# Pairing a strand and covering a helical face on a CopG-family protein

How does a small protein hold a surface that is part exposed backbone, part grease and part charge? That is the problem posed by this ribbon-helix-helix protein of the CopG family, from an unclassified Candidatus Bathyarchaeota archaeon. The site offers a strand edge with hydrogen bonds to fill, beside helices where leucines and aromatic rings lie among charged side chains. A binder has to cover the nonpolar parts without stranding the polar ones.

The target sequence is: MQKTAERLVVPVRFSRSEIEKIDKTVERLGLKSRSELIREATEKYIQEAGSLKVIEIRDNVSLQEAKAEILAYLRHHKEAETFDIANDLRLDLDLTVRALKELWEEGKVS

The starting design, a 79-residue minibinder, is: MEEFSFKRLSDEEVEELEKLAKKYKATISPPVVQKSKNSEVIIQKIRINENITLYEFYDVKTGERIGALLEKKGPKFKV

Co-folded model of the target and the binder:
């Protein structure tokens, strides 16, 4: 547990577009280097391997149906964020946004 | 928090907001895939501060960003 950790070089190839995305992300997150991003992302991926959440969304929900479901959801859950509402109700995020905007304009949510 | 808005963003606007996210040490949620018969997209929620949330949409196959949405002034809703 207390012996000095050995760091090994593992050569990897990235395309130019991949490097640009990496650099943007390093800057966005305030990380120290490309290596820090890669190391942290690798550790996170290994810890979360197979855990990426997939929500099967419903294709045939009208705007009016979404509004009604969102109101019922909020009465039960007291308050909630947009993304949680969308995923819990299995609604497309764009549909959820449109429904919430209408409910807001109608004064039915705050 | 009396006003609420959503705005689709250009690539330039996303880059500007990503700089702000760095400055405020934004919270990045684990990404989620929304899937239907004809659509499959990775959505990453980035909470820049208590009033500003950025959603980035990525193509599942290429990993490229295909859109972004800004949410202002009211990330939590109640009846």

Every structure and outcome here comes from computational prediction, and none from a lab measurement.

In the starting model, the binder's second strand pairs with the target's backbone from Lys53 to Ile57. The binder's sheet covers the target's Phe83 and Leu93, and its two ends reach toward the target's Trp104. Each candidate makes one or two swaps in the running best, which at first is the starting design.

## The chain ends and the paired strand

The first candidate is F4N + K76M. The binder's Phe4 rests against the target's Leu100, Lys101 and Trp104, while its Lys76 lies along Glu79, Ala80 and Glu81, forming a salt bridge with Glu79. The predicted outcome is no real change in binding. Asn4 finds no lasting contact, and Met76 keeps the same neighbors without the bridge. Neither the ring nor the charge seems essential, though the swaps could mask each other.

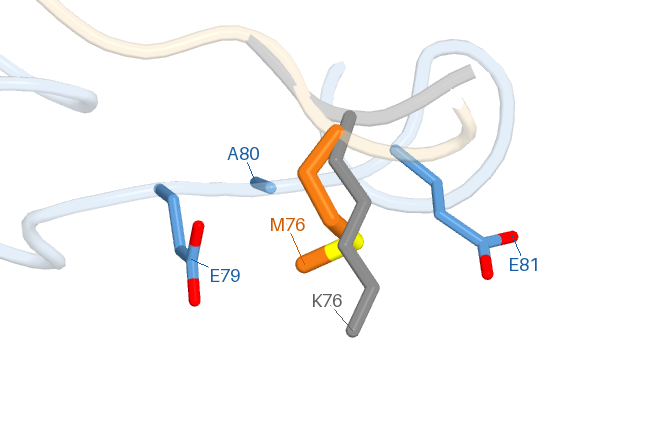
K76M beside the target's Glu79, Ala80 and Glu81, with the old side chain in gray, the new one in orange and target residues in blue. In every panel, a dashed line is a polar contact in that particular model; some don't hold up in repeat predictions, and the text doesn't count them.

Next comes K35Q + K37R. The binder's Lys35 touches the target's Val54 and makes backbone hydrogen bonds with Ile55 and Ile57, while Lys37 only grazes Asp59. With both swaps in place, predicted binding stays level. Gln35 keeps these contacts and also leans on Glu56, and Arg37 remains peripheral. The strand pairing survives, which may be why little changes.

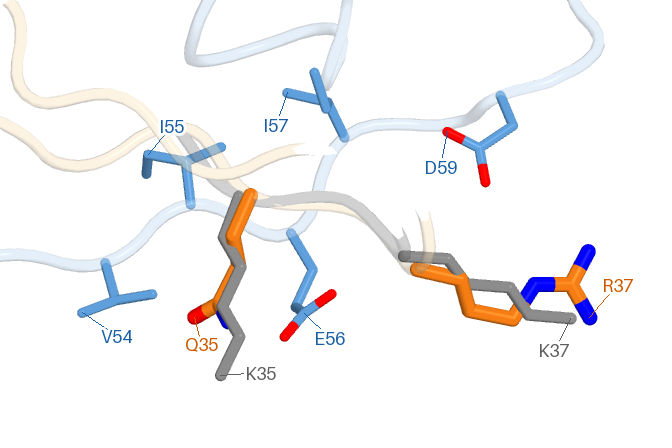
K35Q + K37R with the target's Val54 to Ile57 and Asp59.

In V33S + V79M, the binder's Val33 sits against the target's Leu52 and Val54 and pairs with the backbone of Lys53 and Ile55. Its terminal Val79 touches the target's Leu74 and Arg75. The substitutions are neutral with respect to predicted affinity. Ser33 preserves the pairing, which needs no particular side chain. Met79 reaches the target's Leu71 too, but the binder's Phe77 loses touch with Leu74 and its Phe6 with Thr82, so the changes may cancel.

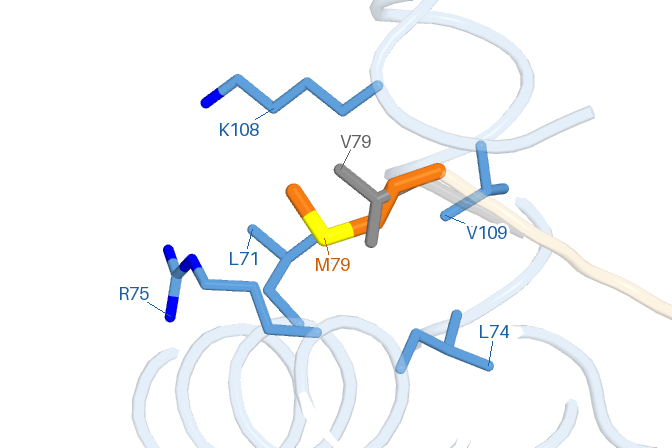
V79M among the target's Leu71, Leu74, Arg75, Lys108 and Val109.

K35R + F57Y alters the binder's Lys35, over the target's Val54 in the paired strand, and its Phe57, which rests on Leu93. This form is predicted to grip the target more tightly, and it becomes the running best. Arg35 retains the pairing and adds a salt bridge to the target's Glu56. Tyr57 stays on Leu93 and hydrogen-bonds to Asp94. Each swap plausibly supplies a partner for a nearby carboxylate, but the gain cannot be assigned to either alone.

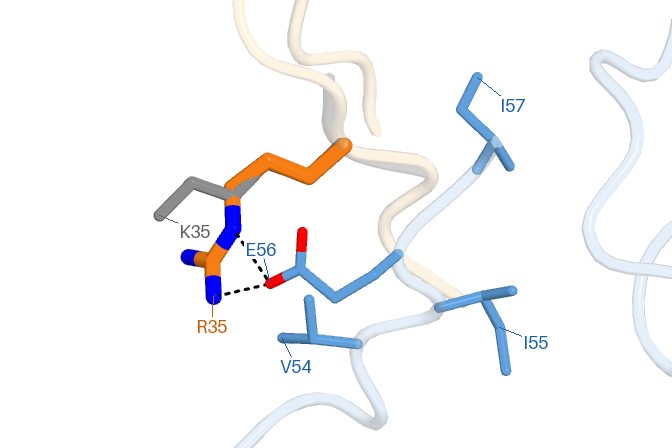
K35R against the target's Val54, Ile55, Glu56 and Ile57.

R35F then replaces the binder arginine that bridges to the target's Glu56. In comparison to the running best, it shows a loss of predicted affinity. Phe35 keeps the backbone bonds and lies across Val54, Ile55 and Glu56, but the salt bridge is gone, as is a backbone hydrogen bond from the binder's Lys37 to Asp59. A nonpolar ring is probably a poor neighbor for the glutamate. Arg35 stays.

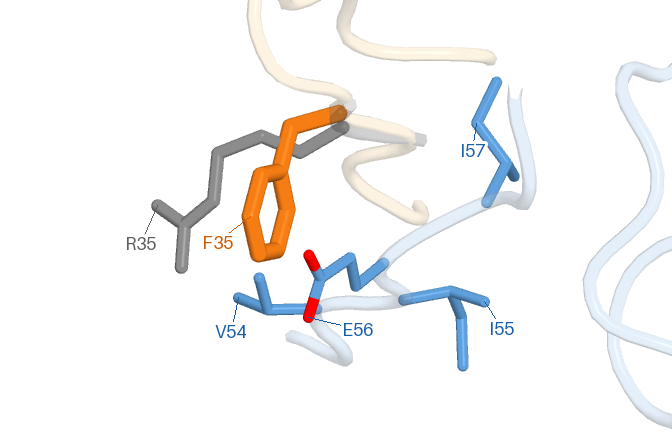
R35F over the target's Val54, Ile55, Glu56 and Ile57.

## The helical face

F4Y adds a hydroxyl to the binder ring that meets the target's Leu100, Lys101 and Trp104. The outcome is a predicted gain in binding, and Tyr4 joins Arg35 and Tyr57 in the running best. It keeps those neighbors and hydrogen-bonds through its backbone to Lys101. The binder's Glu3 now forms a salt bridge with that lysine, while its Phe6 leaves Thr82 and meets Arg98 and Lys101. Since asparagine was tolerated here in a double swap, the benefit may come from a resettled N-terminal segment more than from ring burial.

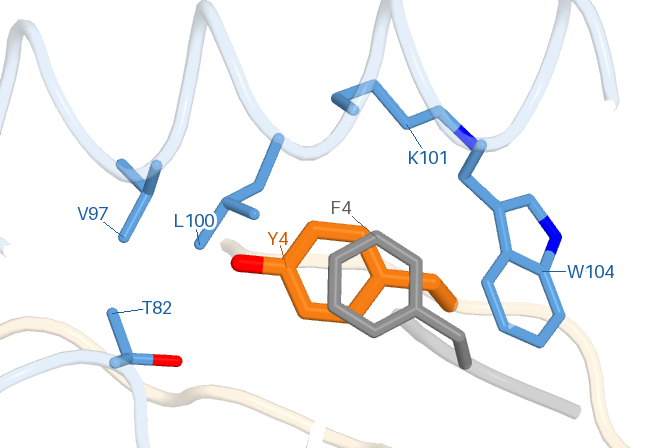
F4Y near the target's Thr82, Val97, Leu100, Lys101 and Trp104.

F77W enlarges a binder ring that nestles among the target's Leu74, Leu100 and Val109, its backbone paired with Ala80. With this swap in place, modelled binding holds steady. Trp77 additionally reaches Ile85, Trp104 and Ser110 and hydrogen-bonds to Thr82, while the binder's Glu3 loses its bridge to Lys101. There appears to be room for a larger ring but no net reward.

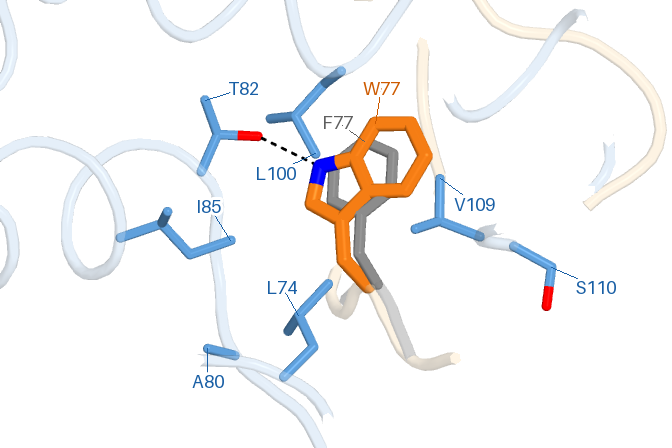
F77W surrounded by the target's Leu74, Ala80, Thr82, Ile85, Leu100, Val109 and Ser110.

L69F changes a leucine on the binder's fifth strand that touches the target's Leu93 and Val97. The substitution reduces predicted affinity and is set aside. Phe69 makes no consistent target contact. The binder's Glu3 and Tyr4 also lose their bonds to Lys101, and its Phe6 leaves Arg98. The rigid ring probably cannot fit where leucine does, and it may unsettle the nearby N-terminal segment.

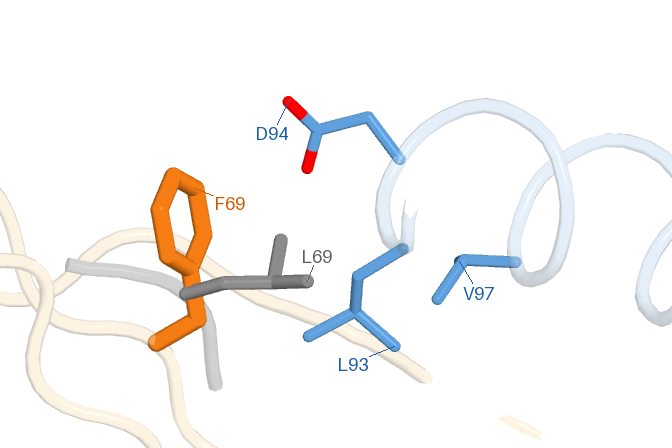
L69F by the target's Leu93, Asp94 and Val97.

## The acidic loop and the center of the sheet

K76R concerns the binder lysine that lies against the target's Glu79 and Glu81 and bridges to the former. The arginine form is expected to grip just as tightly. Arg76 forms salt bridges with both glutamates, but ion pairs on a flexible loop may do little better than the water they displace.

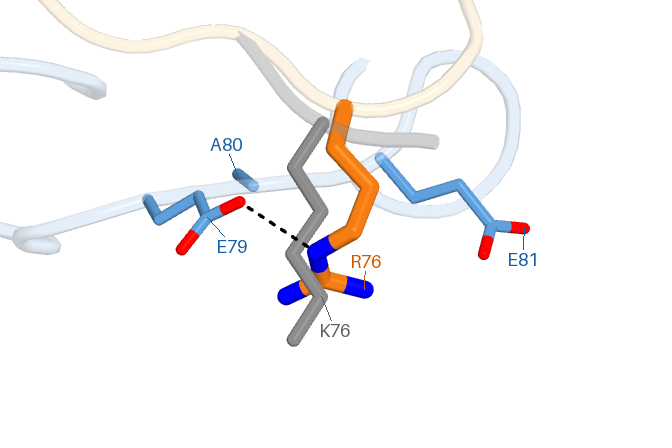
K76R facing the target's Glu79, Ala80 and Glu81.

R35N + I43W changes the binder's Arg35, which touches the target's Val54 and bridges to Glu56, and its Ile43, which sits on Phe83 and Leu93. Against the running best, this candidate shows a large loss of predicted affinity. Asn35 keeps the backbone pairing but leaves Val54 and offers Glu56 only a hydrogen bond. Trp43 touches the same residues as isoleucine. Elsewhere, the binder's Gln34 loses its hydrogen bond to the Leu93 backbone, Tyr57 its bond to Asp94, and Ser36 its contact with Ile57. Tryptophan's bulk may pry the surfaces apart while asparagine weakens the strand edge, but their shares cannot be separated.

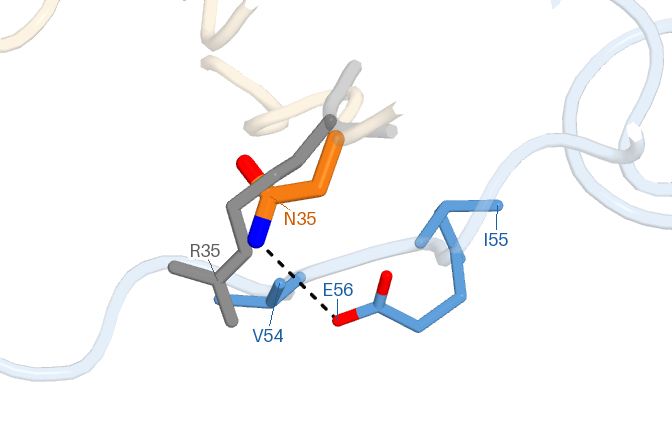
R35N beside the target's Val54, Ile55 and Glu56.

Q34Y replaces a binder glutamine that touches the target's Ile57 and hydrogen-bonds to Asn87 and the backbone of Leu91 and Leu93. The computed outcome is no real change in binding. Tyr34 still bonds to Asn87 and spreads over Ile55, Ile57, Phe83, Asp92 and Leu93, but gives up the bonds to the backbone. Wider packing seems to be traded evenly for polar contacts.

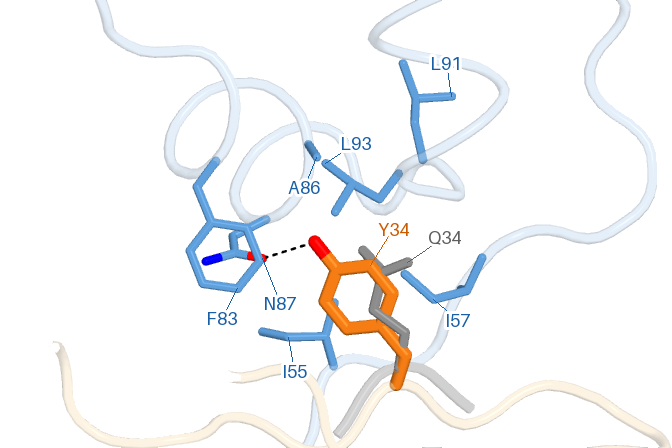
Q34Y among the target's Ile55, Ile57, Phe83, Ala86, Asn87, Leu91 and Leu93.

## The N-terminal segment

R8H swaps out the binder arginine that forms a salt bridge with the target's Asp94. With histidine in place, predicted binding stays level. His8 hydrogen-bonds to the same aspartate, suggesting that a full positive charge is unnecessary here.

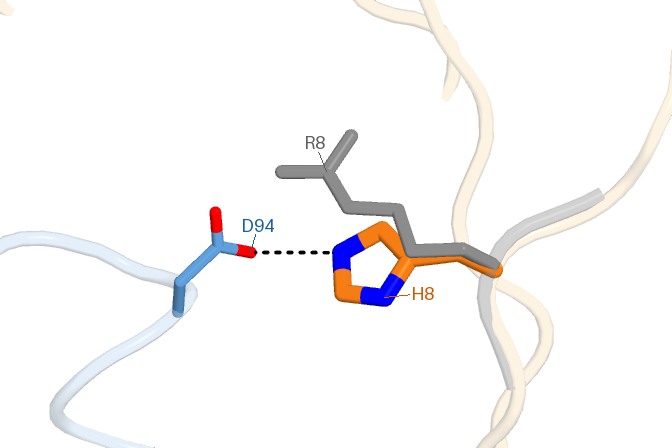
R8H next to the target's Asp94.

E3K + R8L changes two salt-bridging residues in the binder: Glu3, paired with the target's Lys101, and Arg8, paired with Asp94. Together the substitutions are neutral for predicted affinity. Lys3 settles against Trp104, and Leu8 has no stable partner. The binder's Tyr4 also loses its backbone bond to Lys101, and its Lys76 the bridge to Glu79. These polar links apparently contribute little overall.

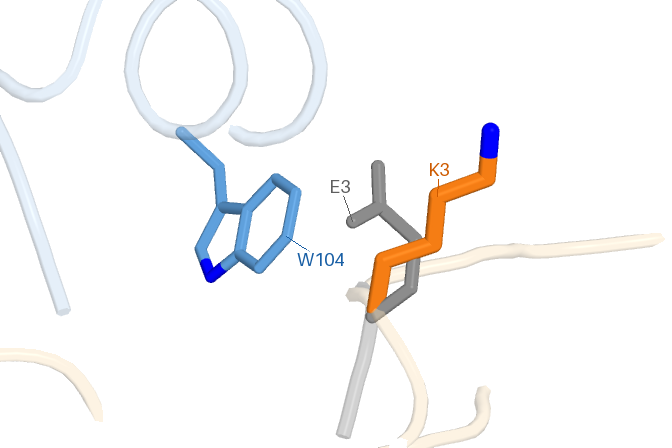
E3K near the target's Trp104, with the old binder laid onto the new pose.

E3K + K23E again reverses the charge of the binder's Glu3, the partner of the target's Lys101, and also changes Lys23, a binder helix residue with no regular target contact. This form is predicted to hold the target just as tightly. Lys3 merely brushes Trp104, and Glu23 stays out of the interface. The same bonds from the binder's Tyr4 and Lys76 disappear. Because the links to Lys101 can go without a clear cost, the contacts do not fully explain the earlier gain from F4Y.

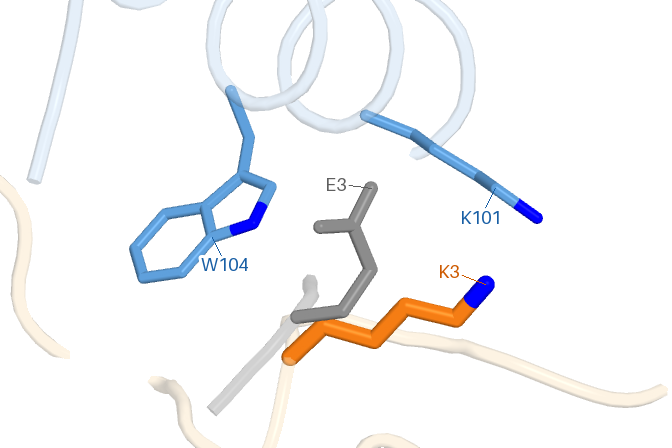
E3K with the target's Lys101 and Trp104.

## The sheet's flanks and the C-terminal tail

V33A + L69F shrinks the binder valine over the target's Leu52 and Val54 and enlarges the leucine on Leu93 and Val97. Compared with the running best, the binder shows a loss of predicted affinity. Ala33 keeps valine's contacts and backbone bonds. Phe69 again fails to engage the target, and the binder's Tyr4 slips from Leu100 as the bonds to Lys101 break. L69F is the likely cause, since it lowers predicted binding alone.

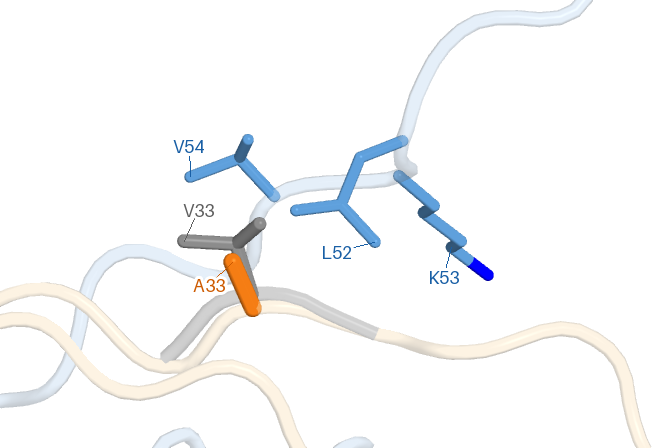
V33A against the target's Leu52, Lys53 and Val54.

In P31F + K37H, the binder's Pro31 touches the target's Leu52, and its Lys37 sits at the fringe of Asp59. The predicted outcome is essentially unchanged binding. Phe31 meets only Leu52, and His37 hardly reaches Asp59. Both positions flank the paired strand, where a different side chain seems to find little more to hold.

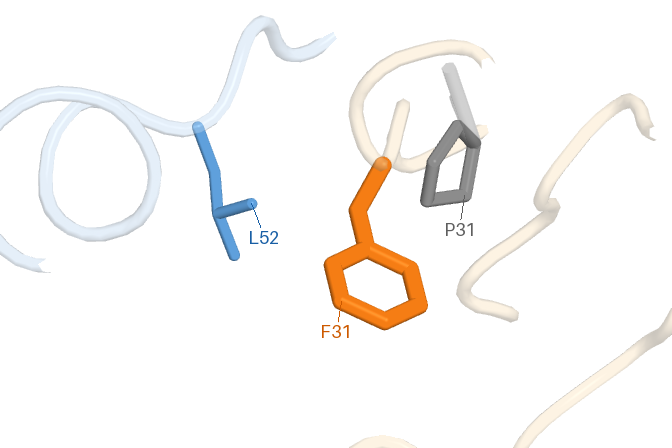
P31F beside the target's Leu52.

K76M now appears alone, changing the binder lysine that touches the target's Glu81 and bridges to Glu79. With it in place, computed binding stays level. Met76 lies along Glu79, Ala80 and Glu81 without a salt bridge, and the binder's Arg47 loses its own bridge to Glu81. Lysine, arginine and methionine fare alike, so a long side chain appears sufficient whatever its charge.

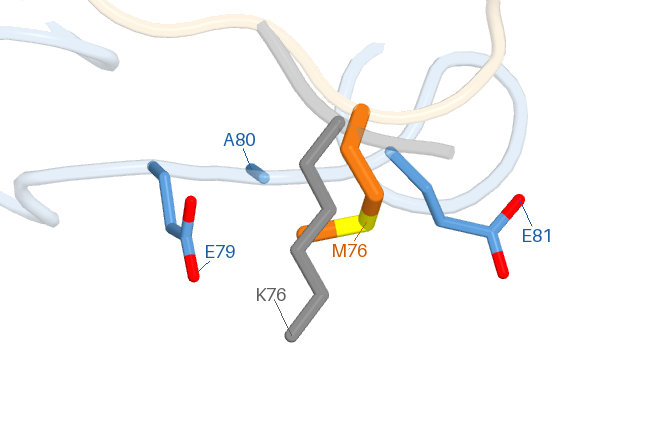
K76M along the target's Glu79, Ala80 and Glu81.

V79Q makes the binder's terminal valine, which rests on the target's Leu74 and Arg75, longer and polar. The substitution is neutral with respect to predicted affinity. Gln79 touches Leu71 instead, and the binder's Phe77 loses contact with Leu74. As with methionine, the chain end seems free to rearrange at little cost.

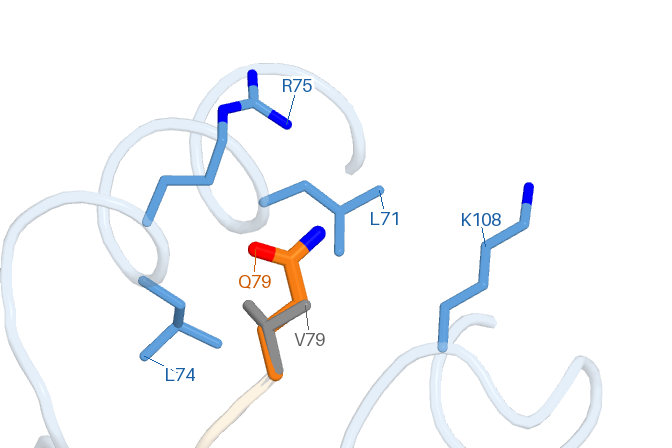
V79Q near the target's Leu71, Leu74, Arg75 and Lys108.

## What this target wants

The best design overall carries F4Y + K35R + F57Y. Its modelled interface is confident, and it is predicted to bind far better than the start.

Its sequence is: MEEYSFKRLSDEEVEELEKLAKKYKATISPPVVQRSKNSEVIIQKIRINENITLYEYYDVKTGERIGALLEKKGPKFKV

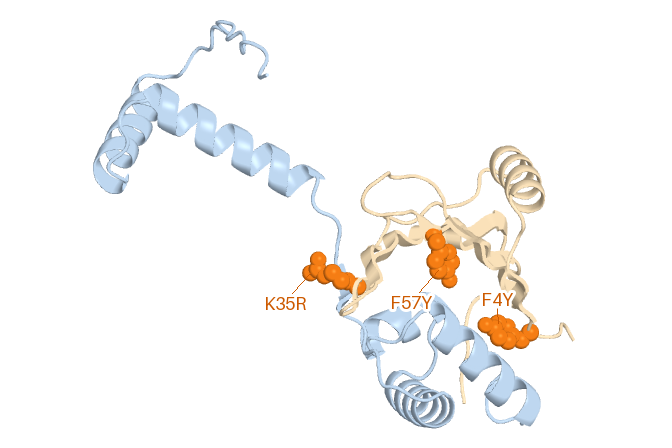
The whole final complex, with the target in pale blue, the binder in pale orange and the side chains that differ from the start as orange spheres.

The predictions favor a binder whose positions 33 and 35 pair with the target's backbone from Lys53 to Ile57. Position 33 tolerates small side chains. At 35 they favor arginine, long enough to cover the target's Val54 and charged to meet Glu56, together with tyrosine at 57 to hydrogen-bond with Asp94.

Over the target's Phe83, Leu93 and Val97, they favor keeping the binder's compact Ile43 and Leu69, alongside the untested Tyr55. On the helical face they prefer tyrosine at binder position 4, against the target's Leu100, Lys101 and Trp104. Binder position 77 accepts phenylalanine or tryptophan, and position 34 accepts glutamine or tyrosine, each bonding to the target's Asn87.

The swaps to avoid, by these predictions, are phenylalanine at binder position 35 or 69 and, above all, Asn35 combined with Trp43. Changing the charge at binder positions 3, 8, 37 and 76, or lengthening the side chain at 31 and 79, brings no clear predicted benefit in the candidates tried.